An antibody Fv against a ribonucleoside-diphosphate reductase

The target was a ribonucleoside-diphosphate reductase sequence from a marine sediment metagenome, possibly a single domain of the enzyme. Its site combined exposed strands rich in arginine and lysine, an acidic loop and the face of a helix near the C-terminus. All structures and binding effects described here were predicted by computation, and none was measured.

Target sequence: MASKTVRPKVTTGSTIRKVTGCGKLYVTVNRDNNGRNPIEVLARLGKAGGCTHCQNEALTRAITMGLKYGAPAQEFVDELIGLQCPSPSMWPEAERTLSCPDAIAQALKECMNEDNKV

Starting Fv: VH: EVQLQESGPGLVKPSETLSLTCTVSGDSISLYDWNWIRQPPGRALEWMGYIDTLGGTAYSLSLRSRITISRDTSKNQYSLRLSSVTAADTAMYYCALRDRQMQAFDYWGQGTTVTVSS VL: DIVLTQSPSSLSASVGDRVTITCRASESLYDGIVNDLHWFQQKPGKAPKLLIYLNSNLFSGVPSRFSGSGSGTDFTLTISSLQPEDFATYYCQQSHGYPWTFGQGTKLEIK

Computed backbone of the complex, before any changes:
């Protein structure tokens, strides 16, 4: 039975903005005590209400559960990146996401590369 | 600490291509996009465009047909090409990094003047 | 494009004065979570320096006499007690909508 990582009292993390067809989504990726591994993903959509908030919360809670049990963050990126909804963002290539799950995957991927030198 | 330095010709003839390079040095930087911003003499700053870590670009709509931003990850450099220049393109050109969490330009190069003249 | 209009275009003030500069956006910069408006200081011949990000957050190393306030379409930069080194041009900048834009600037001169 896999053991669950205990969430530290103080986490280090990054919050980045993604533009989606439903609005601006703020994705937070928090890391463990060593600062190496994502252990928690949160998402907050600027528009109030609707099932989109619930679905984003459900998705990020599921990802967080997996991360705390040791699932590689890259596996979640691979499953979610490029998922398309009927109303993708109209923004230019650099700002474009195809869905809220795609936006979450992109944000997670970017945060995993946080320590690389340019 | 991160440092940026612009380089390239200070004089460009009308109808030719303006080409500048920004060299980025210092600590690892992620969650940034790499921007070009210009300032004509005595006038306001104008955002031109950026490239992100995934190679995605976003360009000012007024420049979209003439601008290309690219990066050379092996040299820690990114570049600006602006085709078909006119006297209106005479300006101080800055490279700048935008922190994707603050949504703001916190690192700037010192700038390089480009004059478009026969 | 989102137009940012600053007022005044220029002003003169004395050391110790409280100075306010306004920035009005042609549409709301509030996205449901933050106001996407930033303030920069630029001295002649120098690159701009970030002062305030996301309307009200003081950037690291910026003196506490600088503050930002407002919401939606109306924003204010305040210098609570003007110092000689505050002579500069000030710009607001939005990151709410594509393309990103700057205000026209406010030149602050010390009497």

Numbering runs sequentially along each chain, without an antibody numbering scheme. Binder residues carry the prefix VH or VL, and unprefixed residues belong to the target. Each candidate was made from the best design so far, called the parent, and compared with it.

The first candidate carried VH G26A in CDR-H1, where the glycine had no lasting contact with the target. The modelled interaction got stronger, and the candidate became the parent. The alanine made no steady contact either, but VH T57 gained hydrogen bonds to E93, while VL D36 and VL H96 lost side-chain bonds to K24. Alanine restricts the backbone more than glycine does, so the benefit may have come indirectly through loop shape.

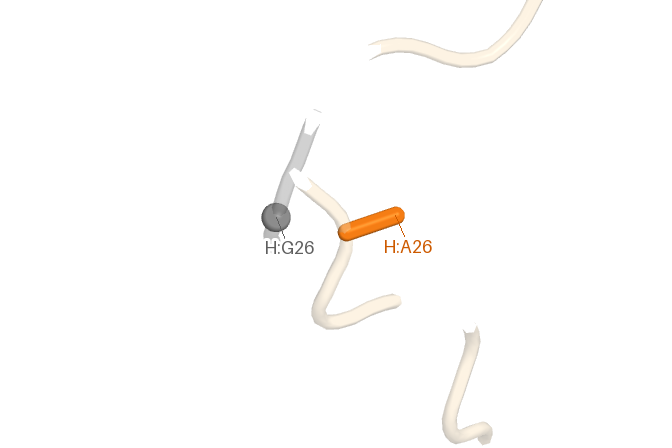
VH G26A, with no target residue close enough to draw; close-ups show the old side chain in gray, the new in orange and target residues in blue. Here and below, any dashes link polar atoms that lie close in one sampled model; only those that persist from model to model count as bonds in the text.

VH S30R, in the same loop, replaced a serine that lay against E114. The modelled interaction was essentially unchanged, and the parent was retained. The arginine only grazed N116 and formed no salt bridge with E114, so its charge apparently went unused.

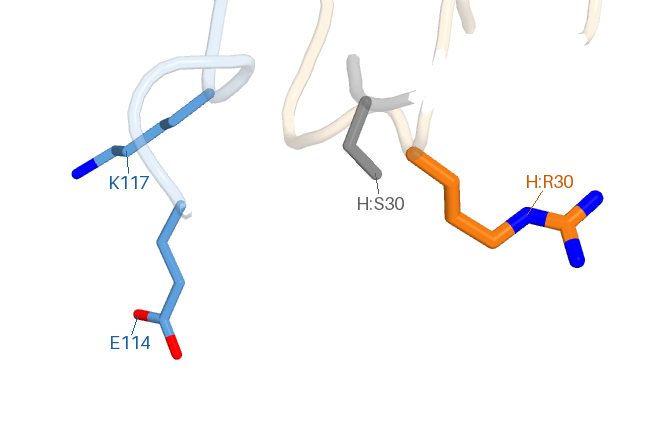
VH S30R with target E114 and K117.

In CDR-L1, VL D31E lengthened an aspartate that rested against K24 and Y26 and hydrogen-bonded to Y26. The modelled interaction got much weaker, and the mutation was discarded. The glutamate kept those contacts and added a backbone hydrogen bond with K47, so the contacts did not explain the loss. The extra methylene may have strained a close fit.

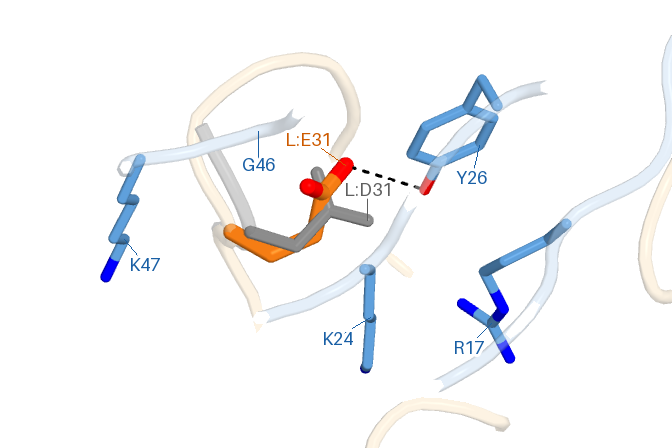
VL D31E with target R17, K24, Y26, G46 and K47.

VL D31Q put a longer, neutral amide in place of the same aspartate beside K24 and Y26. This candidate was also set aside, its modelled interaction far weaker than the parent's. Its placement on the target was too uncertain to describe contacts. Since glutamate had kept the charge and still fared poorly, length seemed to be the shared liability.

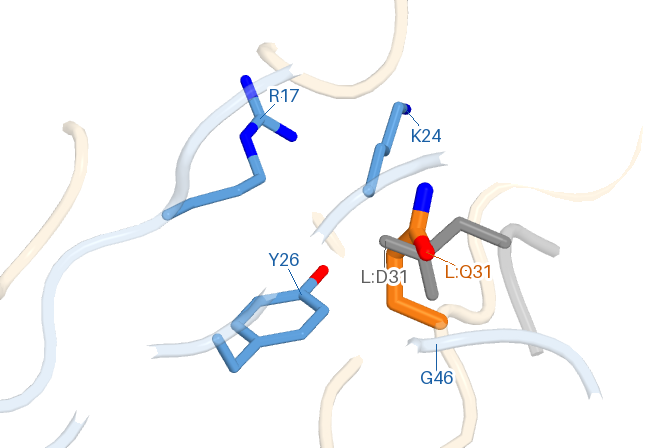
VL D31Q with target R17, K24, Y26 and G46.

VL Y98N removed a CDR-L3 tyrosine that lay against W91, P92 and E95 and hydrogen-bonded to E95. A large weakening of the modelled interaction followed, and the tyrosine stayed. Asparagine reached only P92, and VH Y50 and VH T57 lost contacts with the same target loop. The ring had probably supplied both a broad surface and the reach to bring a hydroxyl to E95.

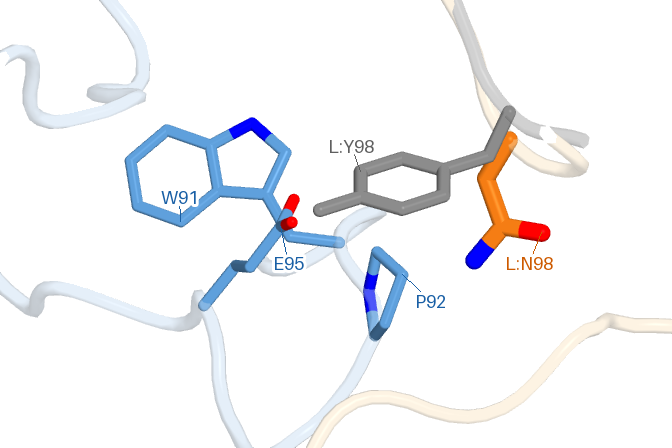
VL Y98N with target W91, P92 and E95.

In CDR-H3, VH R100I replaced an arginine that touched I16 and formed a salt bridge with E110, though it sat near the like charge of K18. The modelled interaction got weaker, so the parent stood. Isoleucine preserved the contact with I16 but could not pair with E110. That salt bridge was evidently worth more than relief from the nearby positive charge.

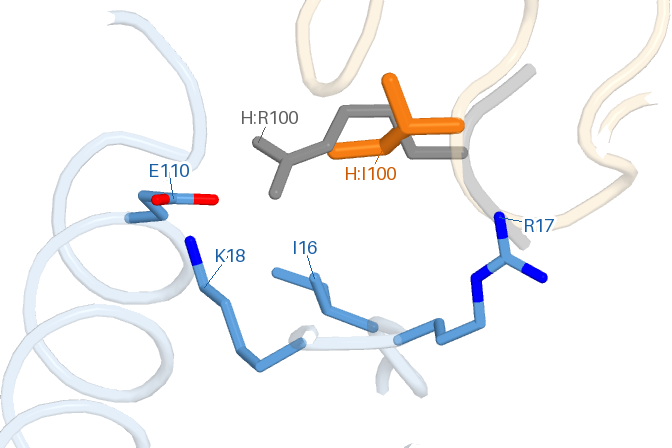
VH R100I with target I16, R17, K18 and E110.

VH T57I altered a CDR-H2 threonine that hydrogen-bonded to E93 through both side chain and backbone, and to A94 through its backbone. The modelled interaction held level, and the mutation was not kept. Only the backbone bond with A94 survived, which suggested that the bonds to E93 contributed little net strength.

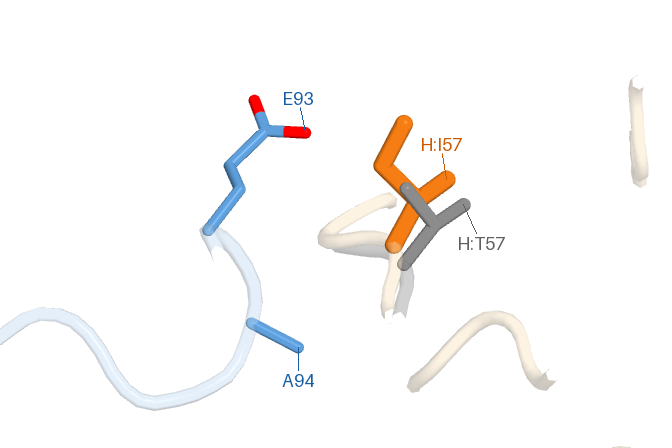
VH T57I with target E93 and A94.

Also in CDR-H2, VH D52Y enlarged an aspartate that had only brushed A94. Again the modelled interaction hardly moved, and the parent remained. The tyrosine reached E110, touching it and forming a hydrogen bond, but VH R100 lost I16 and VH T57 lost a backbone bond with E93. Gains and losses may have cancelled.

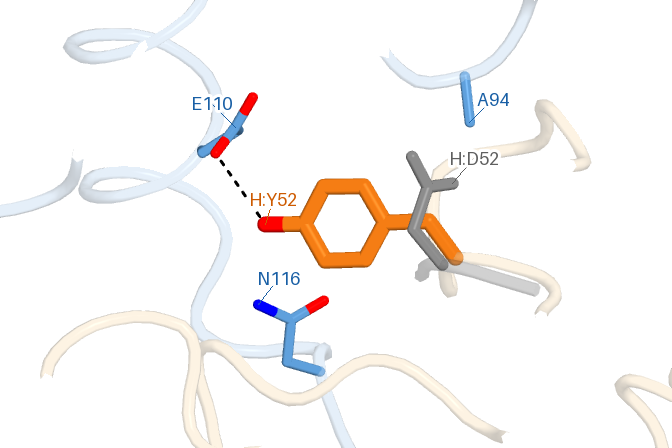
VH D52Y with target A94, E110 and N116.

VL H96Y exchanged a CDR-L3 histidine that, in this parent, bonded to K24 only through its backbone. It made no appreciable difference to the modelled interaction and was dropped. Tyrosine kept the same bond, as might be expected of a contact that needs no particular side chain.

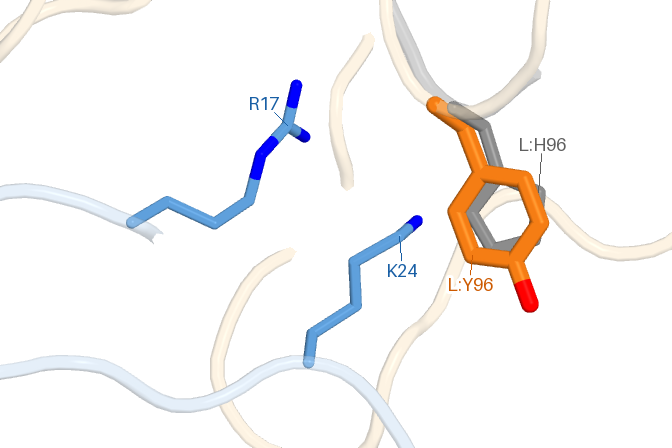
VL H96Y with target R17 and K24.

VH Q103D introduced a negative charge in CDR-H3, where the glutamine lay along R17 and hydrogen-bonded to it. The result was a weaker modelled interaction, and the candidate was rejected. Aspartate formed a salt bridge with R17 but no longer nestled against it. Because VL D36 already paired with this arginine, a second carboxylate may not have repaid the cost of shedding its water.

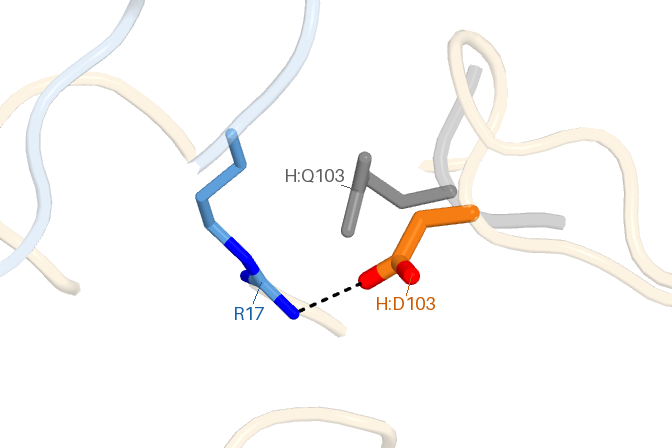
VH Q103D with target R17.

VH Q103L gave that same glutamine's place against R17 to a nonpolar side chain. The modelled interaction got stronger, and this became the new parent. Leucine gave up the hydrogen bond but stayed against R17, and VL H96 regained its side-chain bond to K24. Taken with the aspartate result, this suggested that covering the arginine's aliphatic stem and flat face mattered more here than bonding to its charge.

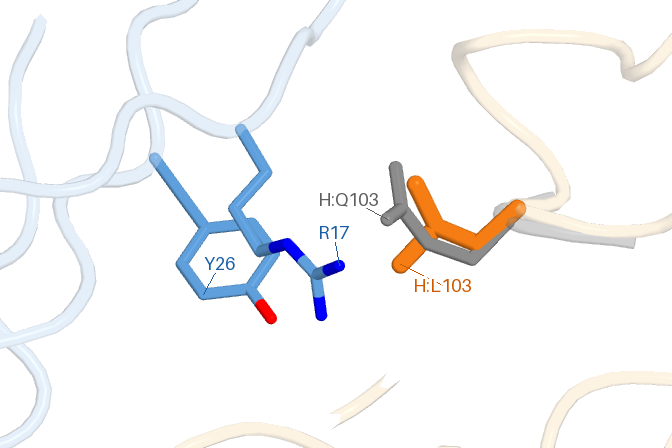
VH Q103L with target R17 and Y26.

VL D31E was then tried in the new parent, where the aspartate still touched K24 and Y26 and bonded to the latter. The modelled interaction got weaker, though less drastically than before, and aspartate was retained. Glutamate reproduced the same contacts, which again left the loss unexplained beyond an apparent preference for the shorter side chain.

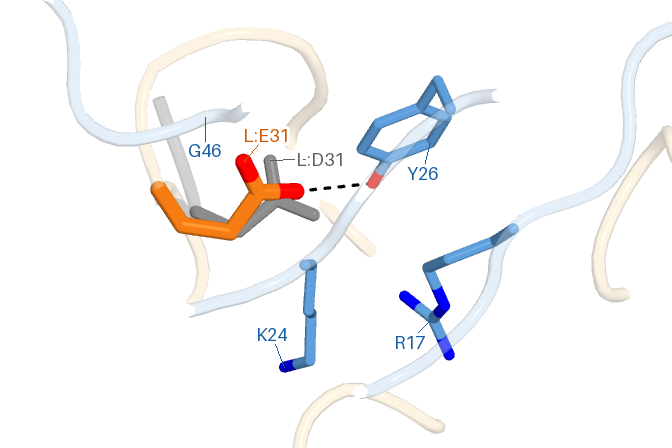
VL D31E with target R17, K24, Y26 and G46.

The next candidate combined VH W34N, at a CDR-H1 tryptophan with no steady target contact, and VH D52S, at the aspartate that skimmed A94. Together they made the modelled interaction stronger, and both passed into the parent. The asparagine stayed clear of the target, while the serine settled against A94. CDR-H1 rearranged its contacts: VH D27 engaged V118, VH L31 left I16 and E110 for N113, and VH S30 left E114. Smaller side chains may have let the loops reseat, but neither mutation was tested alone, so the credit could not be divided.

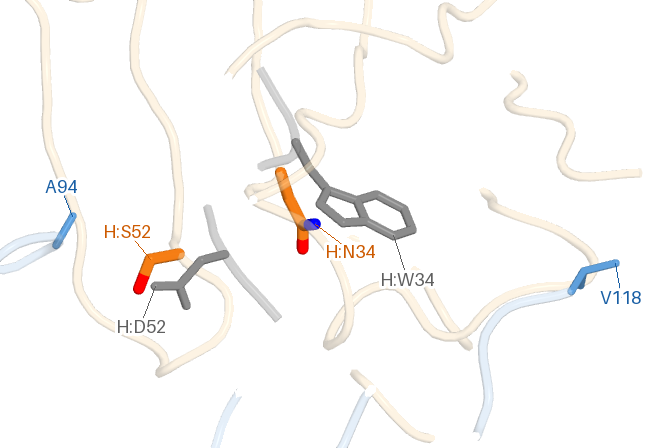
VH W34N and VH D52S with target A94 and V118.

VH L54W enlarged a CDR-H2 leucine that rested on Q106, K109 and E110 of the helix. With it the modelled interaction got stronger, and the mutation was carried forward. Tryptophan kept those contacts, extended to I81 and hydrogen-bonded to E110. VH T53 lost its own bond to E110, and VH S52 gained one to the A94 backbone. The indole probably suited this patch because it could cover more nonpolar surface while offering an NH to the glutamate.

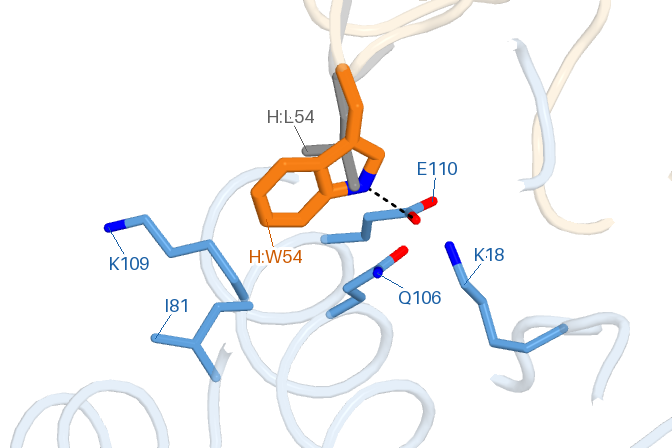
VH L54W with target K18, I81, Q106, K109 and E110.

VL H96D replaced the histidine, which now bonded to K24 through both backbone and side chain. The modelled interaction stayed about the same, and the parent was kept. Aspartate preserved the backbone bond and formed a salt bridge with K24, while VH D99 came near the like charge of E114. As with tyrosine, the side chain's identity seemed to matter little.

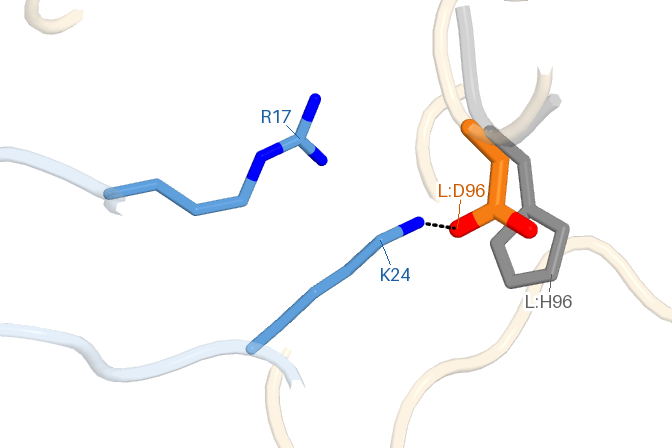
VL H96D with target R17 and K24.

The best design overall carried VH G26A, VH W34N, VH D52S, VH L54W and VH Q103L, with VL unchanged. Its modelled interaction was far stronger than that of the starting Fv, and its interface was predicted with confidence.

Final Fv: VH: EVQLQESGPGLVKPSETLSLTCTVSADSISLYDNNWIRQPPGRALEWMGYISTWGGTAYSLSLRSRITISRDTSKNQYSLRLSSVTAADTAMYYCALRDRQMLAFDYWGQGTTVTVSS VL: DIVLTQSPSSLSASVGDRVTITCRASESLYDGIVNDLHWFQQKPGKAPKLLIYLNSNLFSGVPSRFSGSGSGTDFTLTISSLQPEDFATYYCQQSHGYPWTFGQGTKLEIK

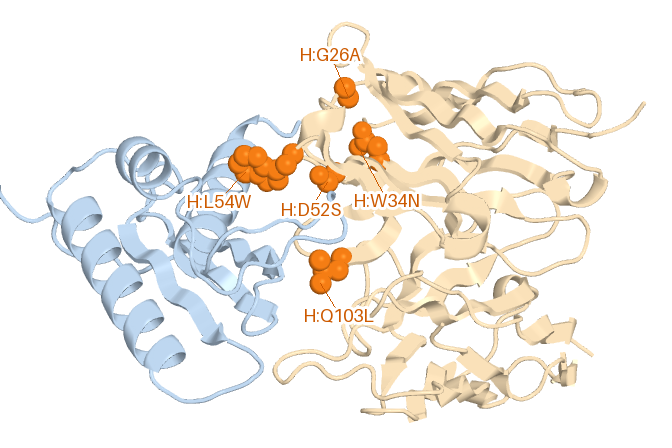
The whole final complex, with the target in pale blue, the binder in pale orange and side chains that differ from the start as orange spheres.

The predictions favored a binder that held the target's strands, loop and helix together. On the strands, they favored a short aspartate at VL 31 against K24 and Y26, and leucine at VH 103 against R17, whose charge was met by VL D36. The loop around P92 and E95 suited tyrosine at VL 98. The helix suited tryptophan at VH 54 and arginine at VH 100, both bonding to E110. Away from direct contact, alanine was favored at VH 26, as was asparagine at VH 34 when paired with serine at VH 52. The substitutions tried at VH 30, VH 57 and VL 96 made little predicted difference. The changes to avoid were lengthening VL 31, shrinking VL 98, removing the charge at VH 100 and placing an acid at VH 103, since a new salt bridge did not by itself make the modelled interaction stronger.